A binder for the Bypass of forespore C C-terminal domain-containing protein from Bacillales faces a mixed chemical problem. The site combines exposed nonpolar side chains on β-strands with acidic and basic residues and open backbone groups. Covering it displaces water, so a binder must fit the nonpolar surface while offering partners to the polar groups it buries.

Target sequence: MIRLSIWRQLKRRLRRSKRGQLALGCAAAVFCAGALAPLHAGTAAAASSPSVVQMLQEMDEPVTVIVNRIYICGEETKPIGQMKGAQAAALLKQHPDWTAFLDRERHKVIFAQHIEELSQLCTNELYMGIDRRGNLSLFDGLPREEKVMRTFFQLDVNFMESSLPEKQLEQLIGGIKISDMDEYNSVLSTFSDYAVNPKRKNVY

Starting design, an 80-residue helical minibinder: SDEEADRLARRGVEIARKYPGDLRRAAEEMARELERINFDPRNFFGFARIHAKAVALGLDEEYAQRFFGEVQRLLRRAQQ

The two are predicted to dock like this:
């Protein structure tokens, strides 16, 4: 009984947001396409870019190295110290999963390690829910506050209406609180079957 | 703040994708936006944070280094 009203309310909210996006939307359409294909924007611009590794190898002066561990929520900063640019380059090469930001003028580099875990330093209340565009997303706070931290995939709302248990839909609309990685992965696994694009064991 | 870094990272990704293949034009627009909010060009940790968050949002890492590096360079020149 109340279940049909919830579905109409969700669809109405997504339609309203889509109209607002279209009003702002020529730039937003470019953004959405960019989010789906980020490689093209980067690679097209970068015909022969010097890597941070190469820039570090070319530095004669010592460089200050900082490692920043960036979790899904939370971060830790560890100063390593000064070393030769070649030594910093070798360190970065040993960690192909790290990213780096070099400030040549100040002789500083931050290596960012992206960790797919929740830090104990995380103070945010994390929720998964539907964002304004109909994507499953991770939020800082309730989904209605719209503080998106990470977007996973677009949900097929029509398929969900026919297939998803109402209790799970109610939880998703209100926001599913995430307290640990098991809950994080469980929600992703549960809703991956409702993604607009077919899945091949990406999320598992 | 972390909220400001998240916002600027999202904005940077938008601008980078607005001018595909034109890093200089994208960097000029981002630098103008940072200038308008009086972002300190010497805030290395802030740039690194925005860069890391932009990569987490899907921006290519090598492109992001060149993009945010150019933004930083432009912002420093504007304040000489």
């Amino acid at each position: 009984m109340i279940r049909l009203s919830i579905w109409r309310q969700l669809k109405r909210r997504l339609r309203r947001s889509k109209r607002g996006q279209l009003a702002l939307g020529c730039a937003a359409a470019v953004f959405c396409a960019g989010a789906l294909a980020p490689l093209h924007a980067g690679t097209a611009a970068a015909a022969s870019s010097p890597s941070v590794v190469q820039m570090l190898q070319e530095m004669d002066e010592p460089v200050t190295v900082i490692v920043n561990r960036i979790y899904i929520c939370g971060e830790e900063t560890k100063p390593i110290g000064q070393m030769k640019g070649a030594q910093a380059a070798a360190l970065l090469k040993q960690h192909p999963d790290w990213t780096a930001f070099l400030d040549r003028e100040r002789h500083k580099v931050i290596f960012a390690q992206h960790i797919e875990e929740l830090s104990q330093l995380c103070t945010n209340e994390l929720y998964m829910g539907i964002d304004r565009r109909g994507n499953l997303s991770l939020f800082d706070g309730l989904p209605r506050e719209e503080k998106v931290m990470r977007t996973f995939f677009q949900l097929d709302v029509n398929f969900m209406e026919s297939s998803l248990p109402e209790k799970q839909l109610e939880q998703l609309i209100g926001g599913i609180k995430i307290s640990d990685m098991d809950e994080y992965n469980s929600v992703l696994s549960t809703f991956s079957d409702y993604a607009v694009n077919p899945k091949r064991k990406n999320v598992y | 703040s972390d909220e400001e870094a998240d916002r600027l990272a999202r904005r940077g990704v938008e601008i980078a994708r607005k001018y595909p293949g034109d890093l200089r034009r994208a960097a000029e627009e981002m630098a103008r936006e940072l200038e308008r909010i009086n972002f300190d060009p010497r805030n290395f940790f802030g740039f690194a944070r925005i860069h890391a968050k932009a990569v987490a949002l899907g921006l290519d890492e090598e492109y992001a280094q060149r993009f945010f590096g150019e933004v930083q360079r432009l912002l420093r020149r504007a304040q000489q």

All structures here, and every gain, loss or tie, are computed estimates rather than measurements. Substitutions always refer to the binder. Each candidate is made from the current lead, initially the starting design, and compared with it.

## Candidate 1: A48L

With A48L in helix 3, predicted affinity falls sharply. Binder Ala48 rests against target Phe101 and Ile110, whereas the leucine variant cannot be placed reliably. The larger side chain probably overfills a space suited to a methyl group.

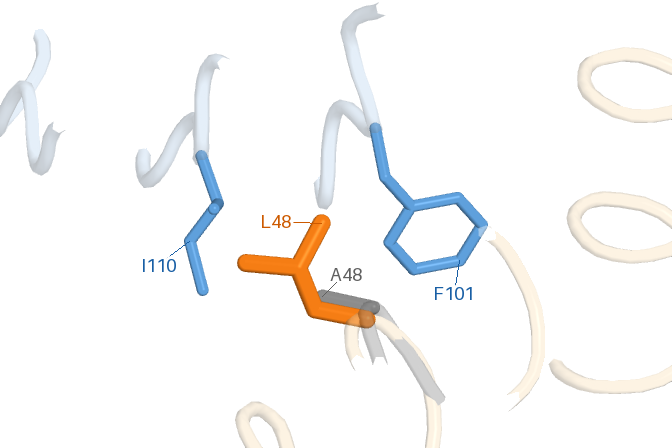
A48L beside target Phe101 and Ile110, with the old side chain gray, the new one orange and target residues blue. Here and below, any dashes link polar atoms that lie close in one sampled model; some don't hold up in repeat predictions, and the text doesn't count them.

## Candidate 2: R17H

R17H in helix 1 leaves predicted binding essentially unchanged and is not kept. Arginine only grazes target Phe31. In a shifted pose, histidine packs against it and hydrogen-bonds to target Arg133, while binder Leu57 reaches target Met149. Extra contacts need not bring a net gain.

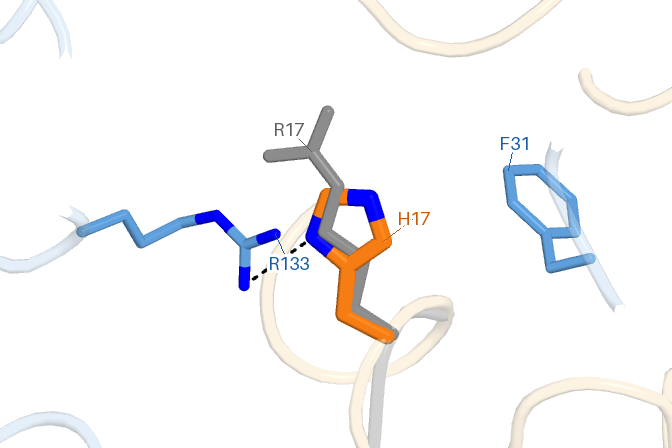
R17H with target Phe31 and Arg133.

## Candidate 3: R76I

The helix 4 substitution R76I scores below the current lead. Binder Arg76 forms salt bridges with target Asp103 and Glu105, despite the like charge of target Arg106 nearby. Isoleucine cannot replace those bridges, which may explain why no dependable complex emerges.

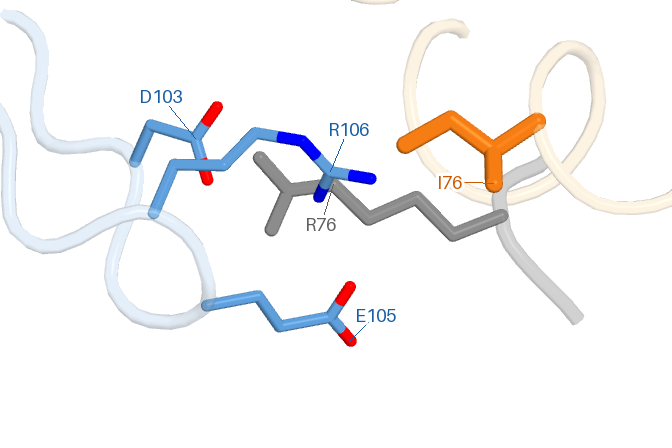
R76I near target Asp103, Glu105 and Arg106.

## Candidate 4: G58W

G58W, in the loop after helix 3, is predicted to bind worse. Glycine has no consistent target contact and the variant's placement is uncertain, so contacts do not explain the loss. The turn may need glycine's small size or backbone freedom.

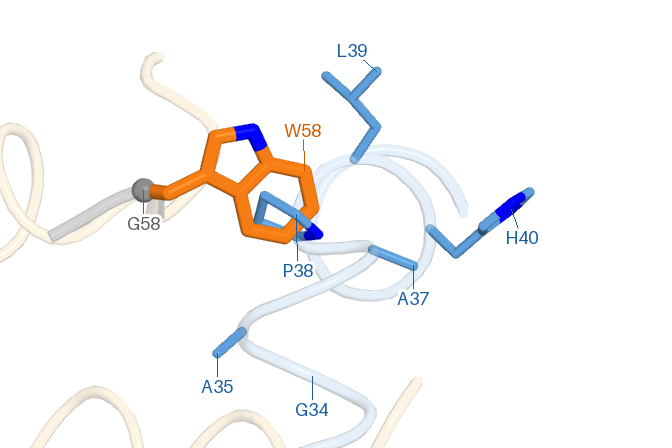
G58W near target Ala35, Pro38, Leu39 and His40.

## Candidate 5: R42V and Q65G

Combining R42V in a loop with Q65G in helix 4 greatly reduces predicted binding. Binder Arg42 scarcely reaches target Arg106, but binder Gln65 lies against target Val52, Met55 and Phe101 and hydrogen-bonds to the Leu102 backbone. The variant has no convincing binding mode. Glycine may cost both packing and helix stability, although neither substitution is tested alone.

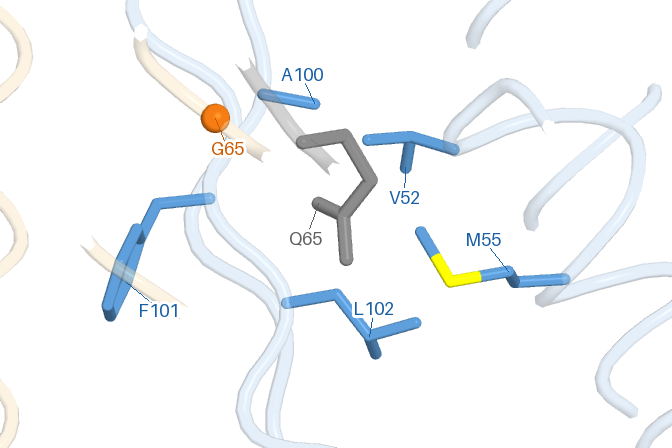
Q65G with target Val52, Met55, Phe101 and Leu102.

## Candidate 6: F47W

F47W in helix 3 is far inferior by the score. Binder Phe47 packs against target Phe101, and with tryptophan the complex becomes poorly defined. Both side chains are aromatic, so the indole's greater bulk is a likely cause.

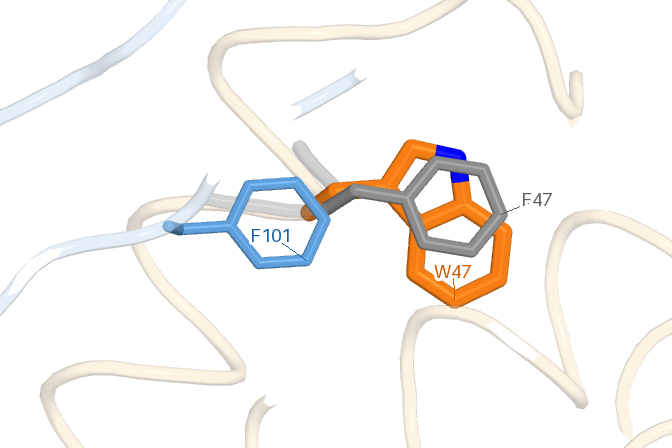
F47W beside target Phe101.

## Candidate 7: N43E and Q65Y

Pairing the loop substitution N43E with Q65Y makes predicted affinity fall steeply. Binder Asn43 has no regular partner, while tyrosine removes the amide that bonds to the backbone of target Leu102. No reliable pose shows whether the new charge, the new ring or both are responsible.

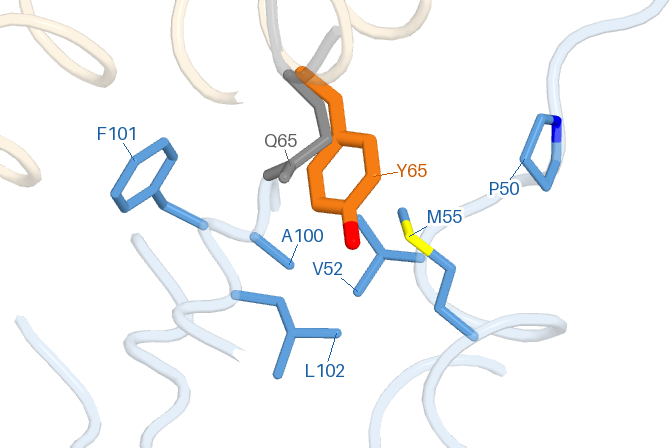
Q65Y among target Val52, Met55, Phe101 and Leu102.

## Candidate 8: F44G and Q72F

F44G in helix 3 with Q72F in helix 4 scores far below the current lead. Binder Phe44 touches target Phe101, Asp103, Lys108, Val109 and Ile110, and binder Gln72 hydrogen-bonds to target Asp103. Glycine offers no side chain and phenylalanine no side-chain donor. Either loss could explain the lack of a settled pose.

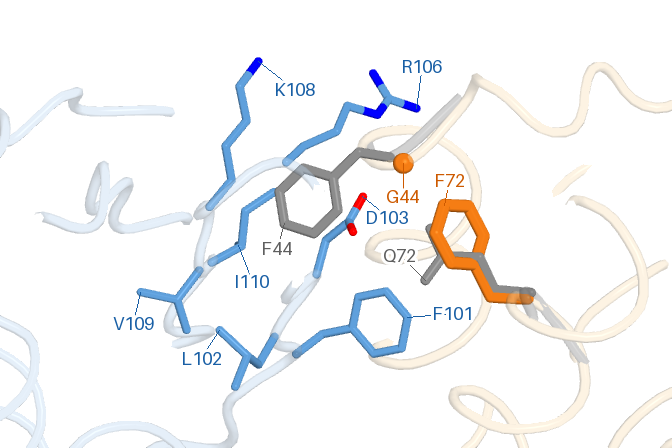
F44G and Q72F with target Phe101, Asp103, Lys108 and Ile110.

## Candidate 9: R42E

With R42E in the loop before helix 3, predicted affinity rises sharply. Where arginine brushes the similarly charged target Arg106, glutamate forms a salt bridge. That attraction apparently outweighs the closeness of target Asp103. As the pose shifts, binder Phe45 gains contact with target Thr77, binder Asp2 leaves the like charge of target Glu75, and binder Phe68 loses target Phe101. This candidate becomes the current lead.

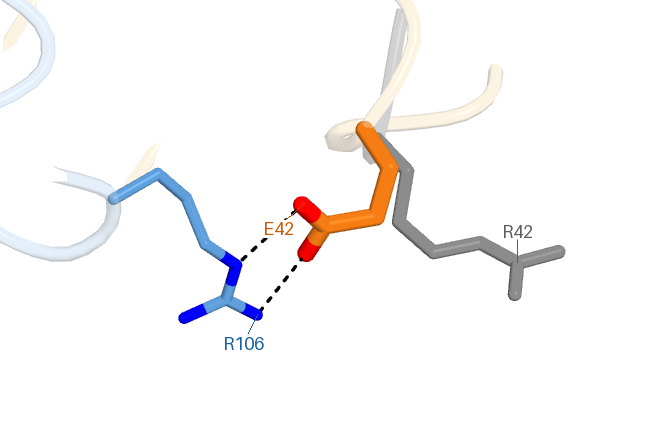
R42E beside target Arg106.

## Candidate 10: H51R

H51R in helix 3 is predicted to bind much worse. Histidine sits against target Phe101, and the arginine variant yields no trustworthy arrangement. A long, charged side chain probably suits this aromatic surface less well than a compact ring.

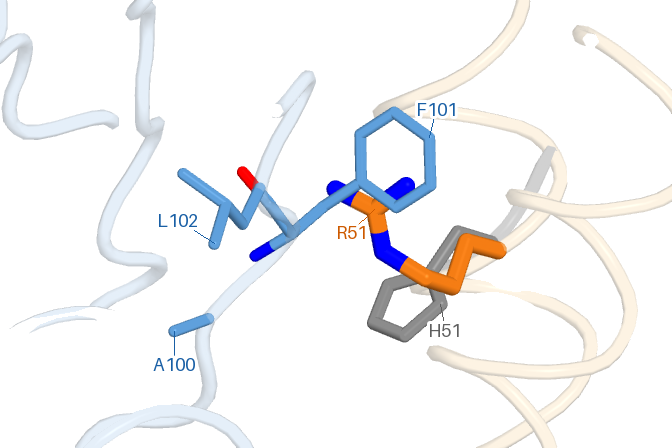
H51R near target Ala100, Phe101 and Leu102.

## Candidate 11: L57Q

L57Q at the end of helix 3 scores about level with the current lead and is set aside. Leucine's glancing contact with target Thr151 disappears as the pose moves, suggesting that it contributes little here.

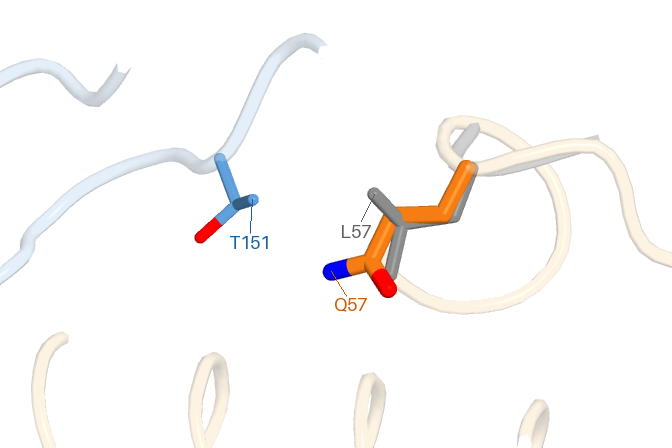
L57Q with target Thr151.

## Candidate 12: R17W

Predicted binding is reduced by R17W. In the current lead, binder Arg17 has no lasting target contact. Tryptophan lies against target Arg133 in an altered pose, and binder Phe44 gains target Ile66. These additions do not explain the decline.

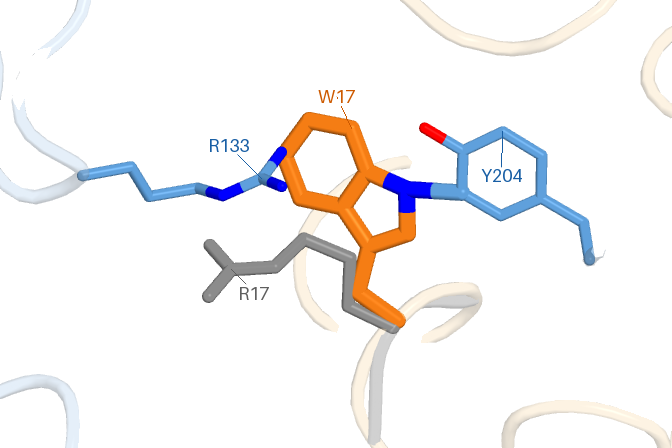
R17W near target Arg133 and Tyr204.

## Candidate 13: E14Q

E14Q in helix 1 is roughly neutral by the score and is not carried forward. Neither side chain engages the target steadily. Elsewhere, binder Arg10 gains a hydrogen bond to target Thr151 and binder Phe44 meets target Ile66, without evident benefit.

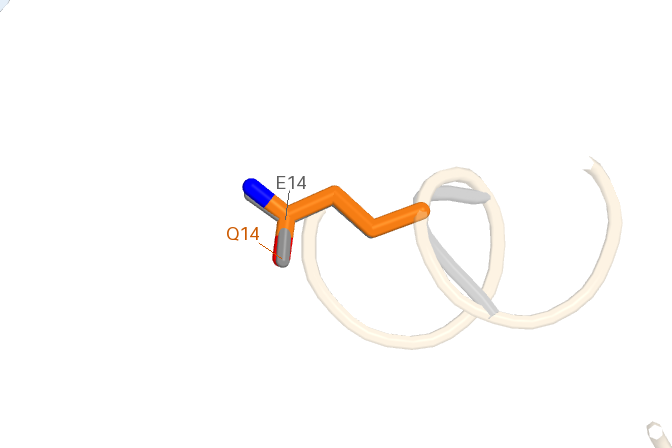
E14Q, with no target residue close enough to be drawn.

## Candidate 14: L57R and E62R

L57R together with E62R in helix 4 leaves predicted affinity about the same, so the current lead stays. Binder Arg57 finds no stable partner. In the shifted pose, binder Arg62 retains glutamate's contact with target Ser51 and adds packing and a backbone hydrogen bond at target Ser49. Both positions seem tolerant, though opposing effects could cancel.

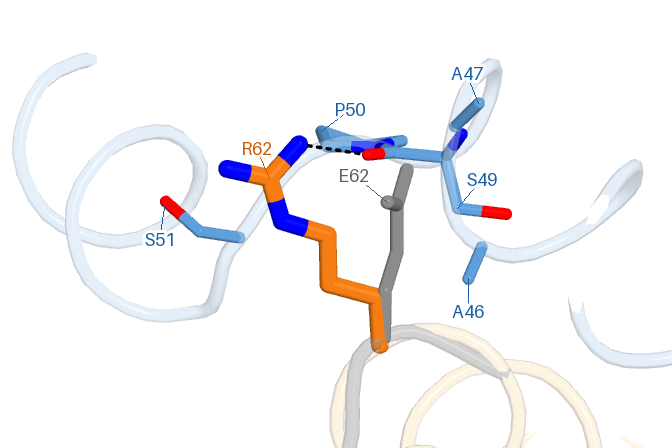
E62R beside target Ser49, Pro50 and Ser51.

## Candidate 15: E14Q and Q72S

E14Q with Q72S is predicted to bind far worse. Position 14 still makes no steady contact, while serine loses glutamine's hydrogen bond to target Asp103 and the pose moves. Since E14Q alone is neutral on the same lead, Q72S is the likely cause: serine is polar but probably too short to reach.

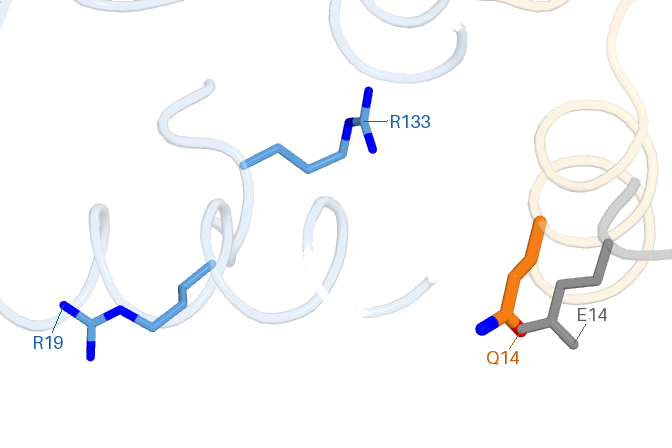
E14Q with target Arg19 and Arg133.

## Candidate 16: F44S and Q65F

F44S with Q65F is superior by the score, and both join R42E in the current lead. Binder Ser44 trades broad aromatic packing for a hydrogen bond to target Asp103. Binder Phe65 gives up the bond to the backbone of target Leu102 but still touches that residue, Val52 and Met55, a nonpolar patch that plausibly suits a phenyl ring. The pose also shifts, letting binder Arg10 bond to the backbone of target Val148. Neither substitution can be credited separately.

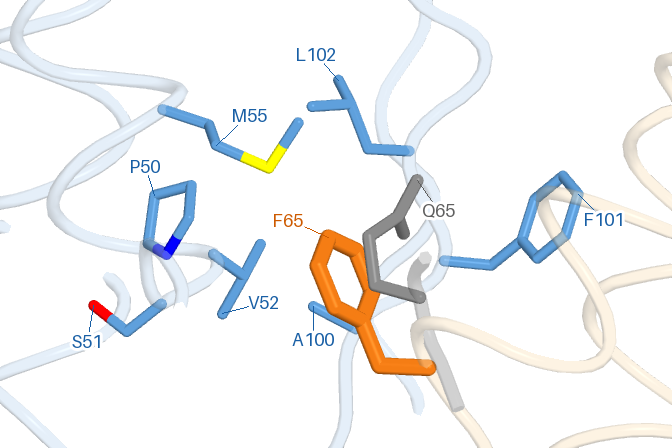
Q65F among target Val52, Met55, Phe101 and Leu102.

## Candidate 17: D6E

Predicted binding is improved by D6E in helix 1, which enters the current lead. Aspartate sits near the like charge of target Asp140. Glutamate, in an adjusted pose, lies along target Val148, Met149 and Arg150 and hydrogen-bonds to both the backbone and side chain of Thr151. One extra methylene seems to supply the reach. Binder Asp2 also moves from target Glu75 to bond with the Gly74 backbone, although binder Glu3 loses its salt bridge to target Lys147.

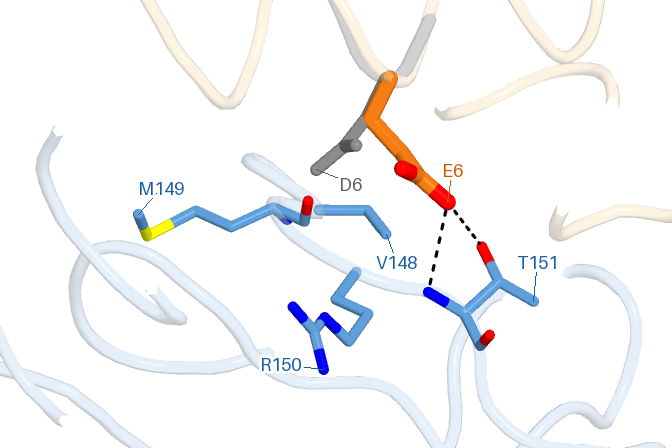
D6E alongside target Val148, Met149, Arg150 and Thr151.

## Candidate 18: R10E

R10E in helix 1 scores below the current lead. Arginine bridges to target Asp131 and hydrogen-bonds to target Thr151, despite nearby target Arg133. Glutamate pairs with that arginine instead, the pose shifts, and binder Glu6 loses its bond to the side chain of target Thr151. The new charge pair apparently does not repay the disrupted network.

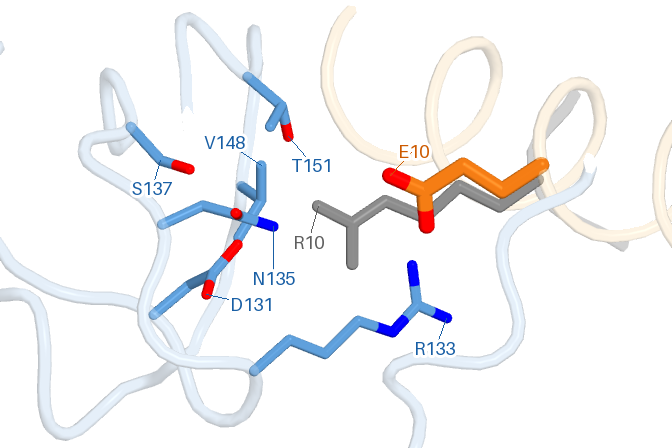
R10E near target Asp131, Arg133 and Thr151.

## What this target asks of a binder

The best design overall is candidate 17, carrying D6E, R42E, F44S and Q65F. It scores far above the start, and its interface is predicted with confidence.

Final sequence: SDEEAERLARRGVEIARKYPGDLRRAAEEMARELERINFDPENSFGFARIHAKAVALGLDEEYAFRFFGEVQRLLRRAQQ

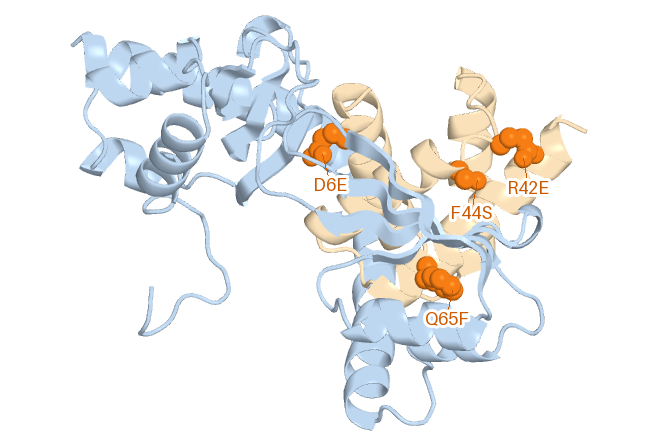
The final complex, with the target pale blue, the binder pale orange and the side chains changed by D6E, R42E, F44S and Q65F as orange spheres.

The predictions favor a closely fitted center, with small Ala48 and the rings of Phe47 and His51 from the binder against target Phe101. Beside it, binder Phe65 covers the nonpolar patch around target Val52 and Met55, a choice supported only in combination with Ser44.

Around that center, they favor polar side chains of suitable charge and length. Binder Glu42 pairs with target Arg106. Binder Ser44, Gln72 and Arg76 converge on target Asp103, and the arginine also bridges to target Glu105. On helix 1, binder Glu6 reaches target Thr151 and binder Arg10 pairs with target Asp131.

The predictions disfavor the bulkier replacements tried at binder positions 47, 48 and 51, tryptophan at 17 or 58, a short side chain at 72, and loss of the positive charge at 10 or 76. Binder positions 14, 57 and 62 appear more permissive in the leads tested, though all three touch the target in the final model.